The starting design is a nanobody that sits against a BlaI/MecI/CopY family transcriptional regulator, using all three CDR loops and a little of its framework.

Target: MADHRRPRRRGQGELEVQVLSALREAEGPATAGWVQERLGGDLAYTTVITILTRLLAKGVVTRERAGRSFAWTPVSDQAGLAAHKMRRLLDGESDREAVLASFVTSLAPDDERLLRELLEQAKDEGDD

Starting nanobody: EVQLVESGGGLVQPGRSLTLSCAASGSKFRRARMGWYRQAPGKQRELVAAIVLTVTTYADSVKGRFTISRDNAKNSIYLQMNSLRPEDTALYYCAREKLGFFVWAYWGQGTQVTVSS

Modelled complex:
């Protein structure tokens, strides 16, 4: 009987995704109060601020002064959000090499080819 | 640090073309995801086109009419806008992602494009 629920850990990651999704639905920079209201008011204001501050430290959002509060802007579009999630999964693993090896061997042929091409293009930045 | 300077905006008639340019300062330009956003009067800023390495994406409303390109030697990106329509009227912003963080952290001041008879 396997209960696959990890509520405290899953709650944290799910909350960050929910806050980011709300910010992407905004039609511009949004306050923490706007985010709280968009999420149905289930989260305390201070919790929303804590999540936004963690996202800021990770570079996933930016903020600017808006009167006596901050207006928050989410990182990127859908592709950037997906890439962020992938990076977080990898960064959370102690055996990064094993994870990367398994990921690479699971790639479909077209994706493997694309990845090789992109990595080759990226390596020319090494002179910086 | 990173600075972005847009140019090339102006007033044009429907059906005409414009090319926007954005010159970027700072290192690591080649790996940086770059993008063009626009903000029409009364609307929120929206992604128009983005480029990372050789991969481009476009908003549905401009697909087939606009082309983003980059010139790594000049640390610049361009937006070729063909078949312009009045609804393309907007302030166009260049944006650069903070490398490794997937955030549009750097923005230019914008260049105005107005499409009208």
């Amino acid at each position: 009987m396997a209960d696959h629920r990890r509520p405290r850990r899953r709650g944290q990651g799910e909350l960050e995704v929910q806050v980011l999704s709300a910010l992407r639905e905004a039609e511009g920079p949004a306050t923490a109060g706007w985010v709280q209201e968009r999420l149905g008011g289930d989260l305390a204001y201070t919790t929303v601020i804590t999540i936004l501050t963690r996202l800021l430290a990770k570079g996933v959002v930016t903020r600017e002064r808006a009167g006596r509060s901050f207006a928050w802007t989410p990182v990127s579009d859908q592709a950037g959000l997906a890439a962020h999630k992938m990076r977080r999964l990898l960064d959370g693993e102690s055996d990064r090499e094993a994870v990367l090896a398994s990921f690479v061997t699971s790639l479909a042929p077209d994706d493997e080819r694309l990845l090789r091409e992109l990595l080759e293009q990226a390596k020319d930045e090494g002179d910086d | 640090e990173v600075q972005l300077v847009e140019s090339g905006g102006g007033l044009v008639q429907p059906g005409r073309s414009l090319t926007l340019s954005c010159a970027a300062s700072g290192s690591k330009f080649r790996r940086a995801r770059m993008g063009w956003y626009r903000q029409a009067p009364g609307k929120q800023r929206e992604l128009v086109a983005a480029i990372v390495l050789t991969v481009t994406t476009y908003a549905d409303s401009v697909k087939g009419r606009f082309t983003i390109s980059r010139d790594n030697a000049k640390n610049s990106i361009y937006l070729q806008m063909n078949s312009l329509r009045p609804e393309d009227t907007a302030l166009y912003y260049c944006a650069r992602e903070k490398l490794g963080f997937f955030v549009w952290a750097y923005w230019g001041q914008g260049t105005q494009v107005t499409v009208s008879s």

Numbering runs sequentially along each chain and follows no antibody scheme. All structures and effects on binding described here come from computation, not from measurement.

The nanobody holds two patches. At one, its Arg33 forms a salt bridge with target Asp77, and its Leu47 lies against the same aspartate. Nearby, its Phe102 and Trp104 meet target Ser76, with Phe102 also covering target Ala83, His84 and Arg87. At the other patch, its Leu53 rests on a target helix at Leu118, Gln121 and Ala122, while its Arg30 and Thr54 hydrogen-bond to Gln121. Each variant mutates the nanobody and is compared with the baseline, the best design up to that point.

Arg30Lys changes the CDR1 arginine that hydrogen-bonds to the backbone of target Gln121. The calculation is indifferent, and Arg30 stays. Lysine makes the same bond, so either long, positive side chain appears able to fill this role.

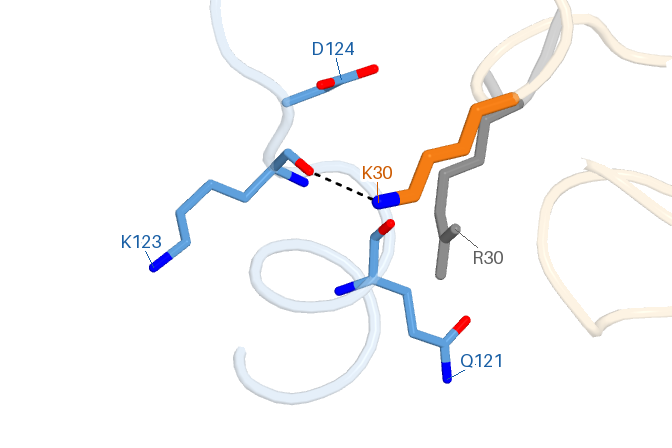
Arg30Lys near target Gln121, Lys123 and Asp124, with the old side chain gray, the new one orange and target residues blue. Only one of the repeated predictions is pictured each time, with dashes for its possible hydrogen bonds; some don't hold up in repeat predictions, and the text doesn't count them.

Phe29Asn replaces a CDR1 ring that has no stable contact with the target. Predicted binding hardly moves, and the baseline stands. The asparagine reaches target Asp128 while binder Arg30 loses its bond to target Gln121, possibly an even trade.

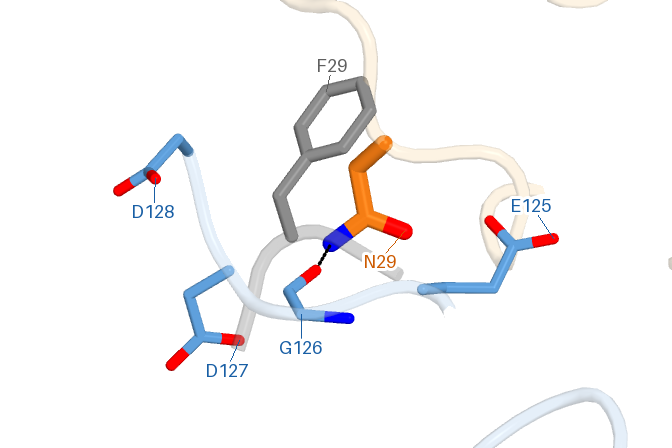
Phe29Asn beside target residues Glu125 to Asp128.

Phe101Lys alters another ring without a steady partner, this time in CDR3. The calculation favors it, and it becomes the baseline. The lysine only grazes target Thr62, but binder Lys98 gains a salt bridge with target Glu64, and binder Val103 settles against target Thr62 and Thr73. The bond from binder Arg30 is lost. The benefit seems to come through neighboring residues more than from the lysine's own contact.

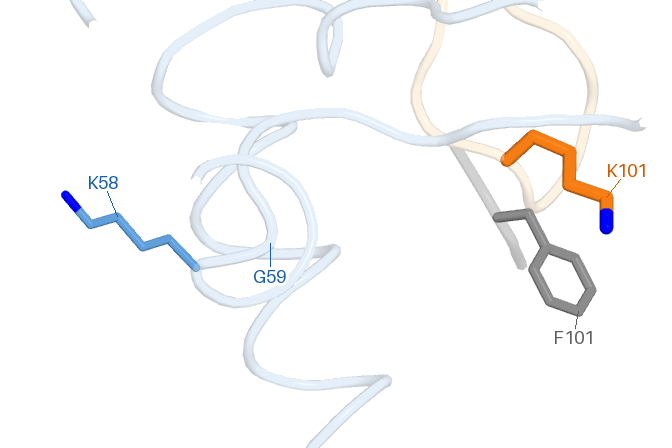
Phe101Lys with target Lys58 and Gly59.

Lys101Arg keeps the positive charge at this light contact with target Thr62. The variant is expected to bind about equally well, so lysine remains. Arginine brushes target Thr62 and Glu64, apparently too loosely to add anything.

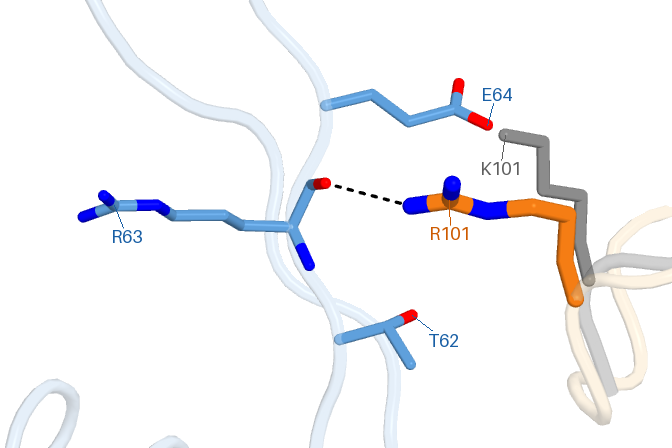
Lys101Arg near target Thr62, Arg63 and Glu64.

Trp104Lys replaces a CDR3 tryptophan that lies against target Ser76 and hydrogen-bonds to its backbone. This is expected to be a weaker binder and is set aside. The variant cannot be placed reliably on the target, so its contacts are unknown, but a flexible, charged chain is plausibly a poor substitute for a broad, rigid ring.

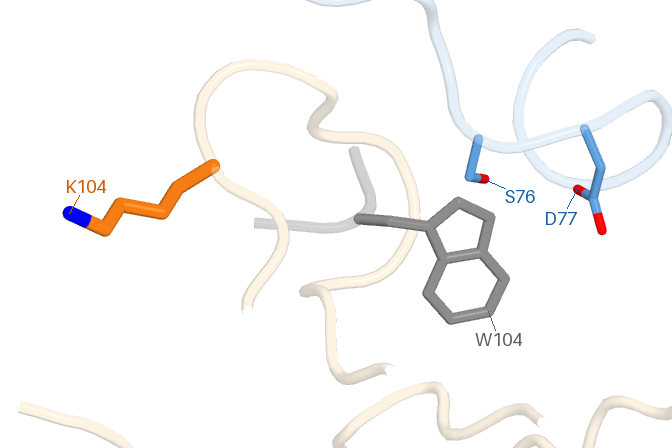
Trp104Lys overlaid on the baseline pose, by target Ser76 and Asp77.

Lys28Ser shortens a CDR1 residue that forms a salt bridge with target Asp127. The calculation sees little difference, and Lys28 is retained. Serine just skims target Asp128. A salt bridge so near the end of the target chain may be too mobile and exposed to be worth much.

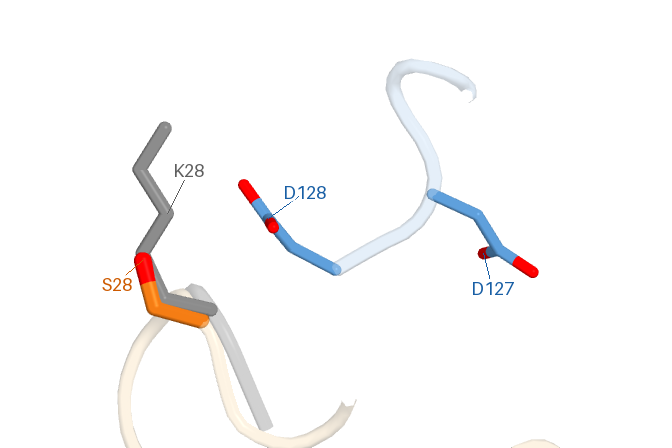
Lys28Ser beside target Asp127 and Asp128.

The next variant combines Thr54Arg, Lys98Glu and Phe102Thr. In the baseline, Thr54 hydrogen-bonds to target Gln121 and Lys98 pairs with target Glu64. Phe102 bonds through its backbone to target Ser76 and covers target Ala83, His84 and Arg87. The combination is favored by the calculation, and all three mutations enter the baseline.

The nanobody shifts on the target. Arg54 forms a salt bridge with target Glu117, and Glu98 lightly touches target Val17 and Ser21. Thr102 stays against target Ala83 and His84, hydrogen-bonding to that histidine and, through its own backbone, to target Arg24. In the framework, Tyr37 now meets target Val75 and Arg45 bonds to the backbone of target Lys58. Binder Val103 leaves target Thr62 and Thr73, and binder Trp104 leaves target Ser76. The new seating may explain the gain, which cannot be assigned to any one mutation.

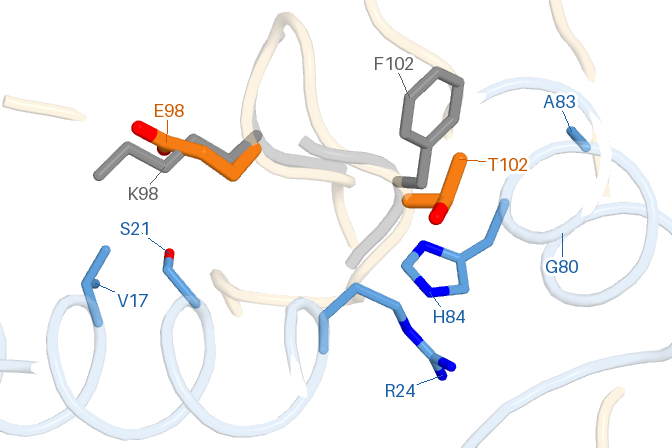
Phe102Thr and Lys98Glu, with the old binder overlaid on the new pose, among target Val17, Ser21, Arg24, Ala83 and His84.

Tyr106Ala removes a CDR3 ring that now rests on target Val17. The calculation strongly disfavors it, so tyrosine stays. Alanine makes no lasting contact, and the losses spread to hydrogen bonds from binder Thr102 to target His84 and from binder Trp104 to target Asp77. The ring probably both covers a hydrophobic spot and braces the loop.

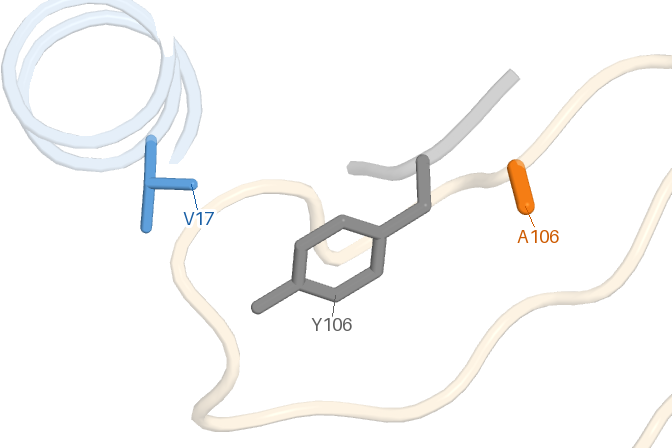
Tyr106Ala next to target Val17.

Arg54Thr returns a CDR2 position to its starting residue, replacing the arginine that pairs with target Glu117 and leans on target Gln121. The result is expected to be a stronger binder and becomes the baseline. Threonine recovers its hydrogen bond to Gln121, although binder Arg31 loses its hold on target Asp127. A short polar side chain may fit this helix at less cost than a long, flexible one. This also suggests that the triple variant owes its advantage to Lys98Glu, Phe102Thr or both: a favored combination can hide an unhelpful mutation.

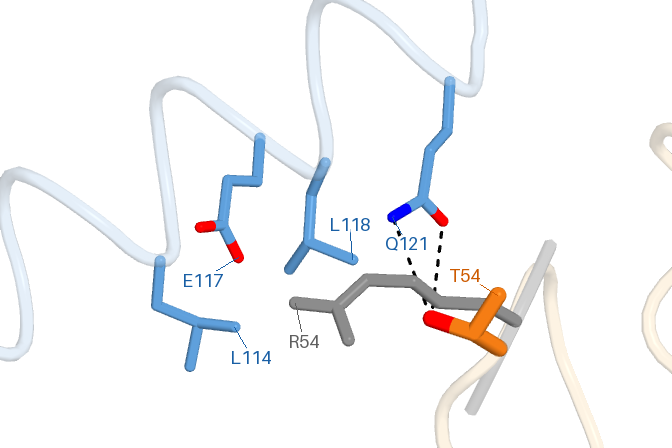
Arg54Thr with target Leu114, Glu117, Leu118 and Gln121.

Trp104Phe puts a smaller aromatic ring where tryptophan, in the current pose, both presses against target Asp77 and hydrogen-bonds to it. A much weaker binder is predicted, and the baseline holds. Phenylalanine only grazes target Leu20, and binder Thr102, Val103 and Ala105 each lose a packing contact. Aromatic character alone seems insufficient without the size of the indole or its NH donor.

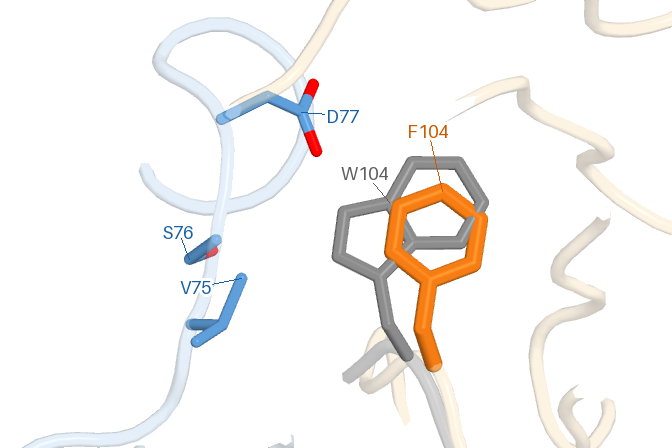
Trp104Phe near target Val75, Ser76 and Asp77.

Arg31Tyr exchanges a CDR1 arginine that bonds to the backbone of target Ala122 and forms a salt bridge with target Asp124. The calculation has no clear preference, so arginine is kept. Tyrosine lies against Ala122, while binder Lys101 gains a salt bridge with target Glu25 and binder Val103 meets target Pro74. These contacts may offset the lost polar ones.

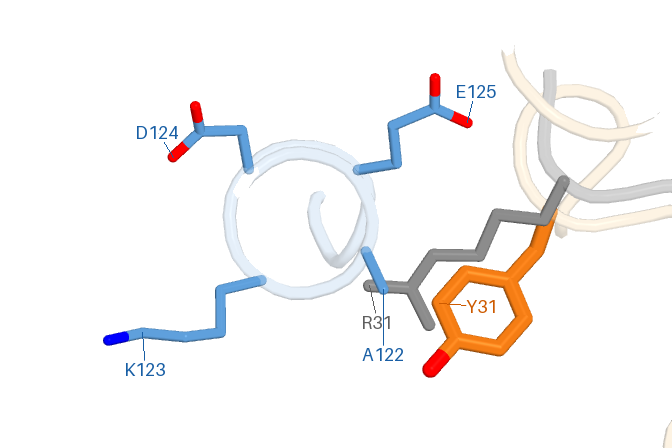
Arg31Tyr beside target residues Ala122 to Glu125.

Trp104Asn places a small amide at the tryptophan's contact with target Asp77. It is heavily disfavored by the calculation and is not carried forward. The nanobody moves, leaving the asparagine faintly touching target Lys58 and Val60, and binder Arg45 loses its contacts with target Lys58 and Gly59. New contacts elsewhere do not appear to compensate. Since asparagine can also donate a hydrogen bond, the lysine, phenylalanine and asparagine results together suggest that this site needs a large ring and a donor in one side chain.

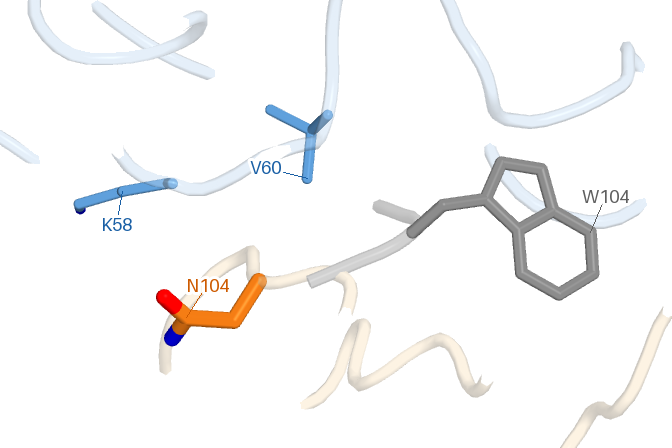
Trp104Asn, with the old binder overlaid on the new pose, by target Lys58 and Val60.

Arg33Ser changes the CDR1 residue that forms a salt bridge with target Asp77. Expected binding falls sharply, and Arg33 stays. Serine finds no steady partner, and binder Val103 comes away from target Arg24. Binder Lys28 regains its salt bridge with target Asp127 without rescuing the variant, which suggests that a charge pair's value depends on where it sits.

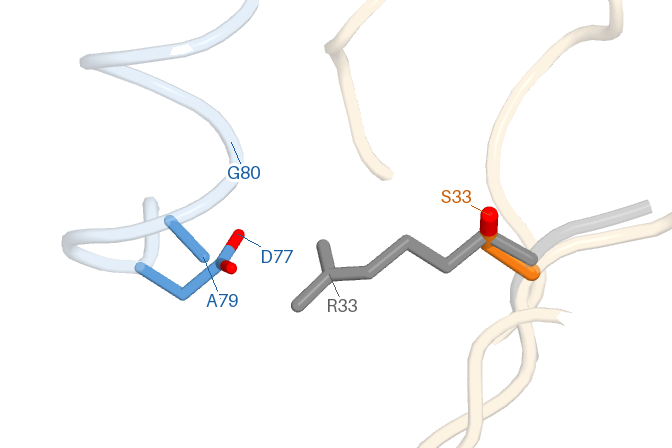
Arg33Ser near target Asp77, Ala79 and Gly80.

Arg31Ile brings a branched hydrophobic side chain to the position that bonds with target Ala122 and Asp124. The variant comes out about level in the calculation, leaving the baseline unchanged. Like tyrosine, isoleucine rests on Ala122, though binder Gly100 loses a backbone hydrogen bond to target Arg87. Simple packing seems to serve about as well here as arginine's polar contacts.

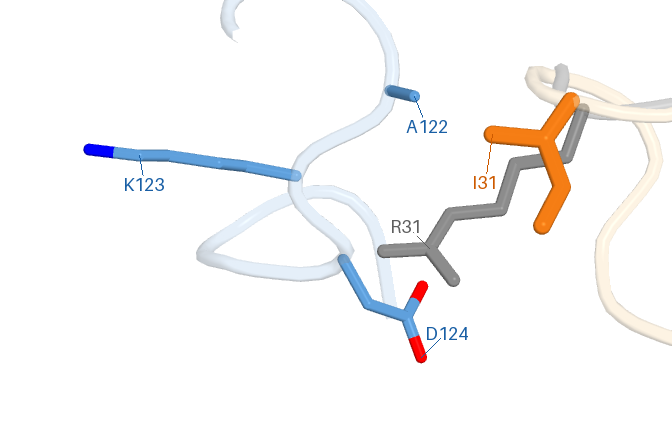
Arg31Ile beside target Ala122, Lys123 and Asp124.

Arg30Trp, Arg31Tyr and Leu53Ser are made together. Arg30 only brushes target Asp124 and Glu125, Arg31 bonds with target Ala122 and Asp124, and Leu53 nestles against target Leu118, Gln121 and Ala122. This is expected to be a far weaker binder, and none of the three is kept. No dependable pose emerges. Arg31Tyr alone is neutral, so suspicion falls on the loss of leucine's hydrophobic packing, but the bulky tryptophan or the combination could also be responsible.

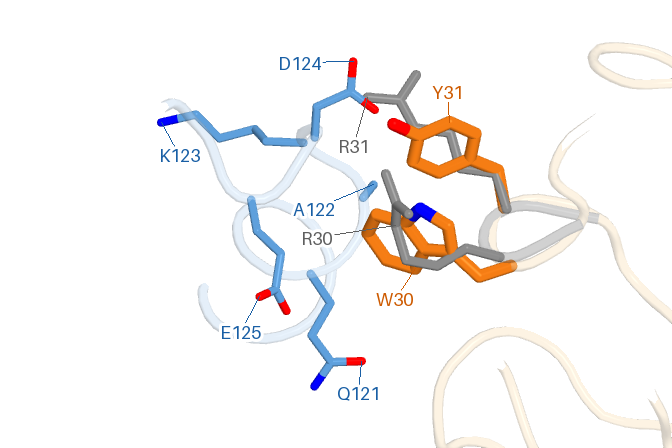
Arg31Tyr and Arg30Trp overlaid on the baseline pose, along target residues Gln121 to Glu125.

Val103Lys replaces a CDR3 valine tucked against target Leu20 and Arg24. The calculation disfavors it by a wide margin, and valine remains. The modelled pose is too uncertain to interpret, but a long, positive side chain would plausibly sit badly between a leucine and an arginine.

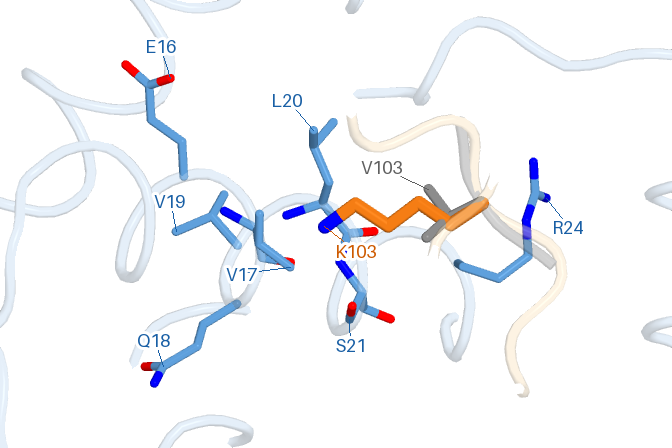
Val103Lys overlaid on the baseline pose, near target Val17, Leu20, Ser21 and Arg24.

The best design overall carries Lys98Glu, Phe101Lys and Phe102Thr, with threonine back at position 54. It has a confidently modelled interface and is expected to be a much stronger binder than the start.

Final nanobody: EVQLVESGGGLVQPGRSLTLSCAASGSKFRRARMGWYRQAPGKQRELVAAIVLTVTTYADSVKGRFTISRDNAKNSIYLQMNSLRPEDTALYYCAREELGKTVWAYWGQGTQVTVSS

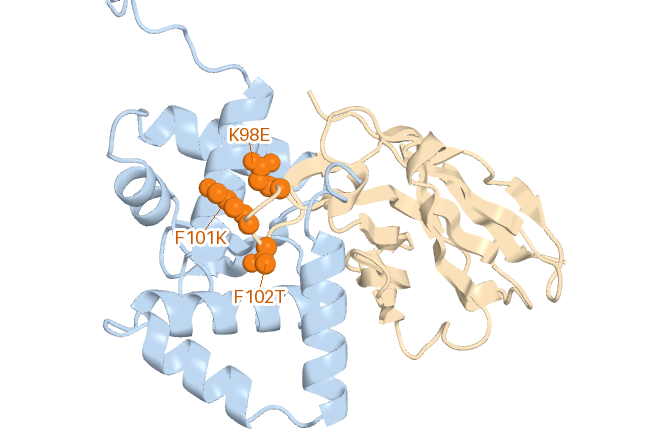
The final complex, with the target pale blue, the nanobody pale orange and the side chains that differ from the start as orange spheres.

Against this target, the predictions favor a binder that holds target Asp77 with both a positive Arg33 and the large, hydrogen-bonding ring of Trp104. They also favor a compact hydrophobic Val103 against target Leu20 and Arg24, and the ring of Tyr106 over target Val17. On the target helix around Gln121, the binder's short, polar Thr54 is preferred to arginine, and its hydrophobic Leu53 is probably worth keeping. In CDR3, the preference is for lysine or arginine over phenylalanine at 101, and for Glu98 with Thr102, a pair seen in the pose that brings more framework onto the target.

Binder positions 28 to 31 tolerate the single mutations tried, with no predicted gain. The changes to avoid are trimming Arg33 or Tyr106 to a small side chain, putting lysine at 103, and replacing Trp104, even with phenylalanine.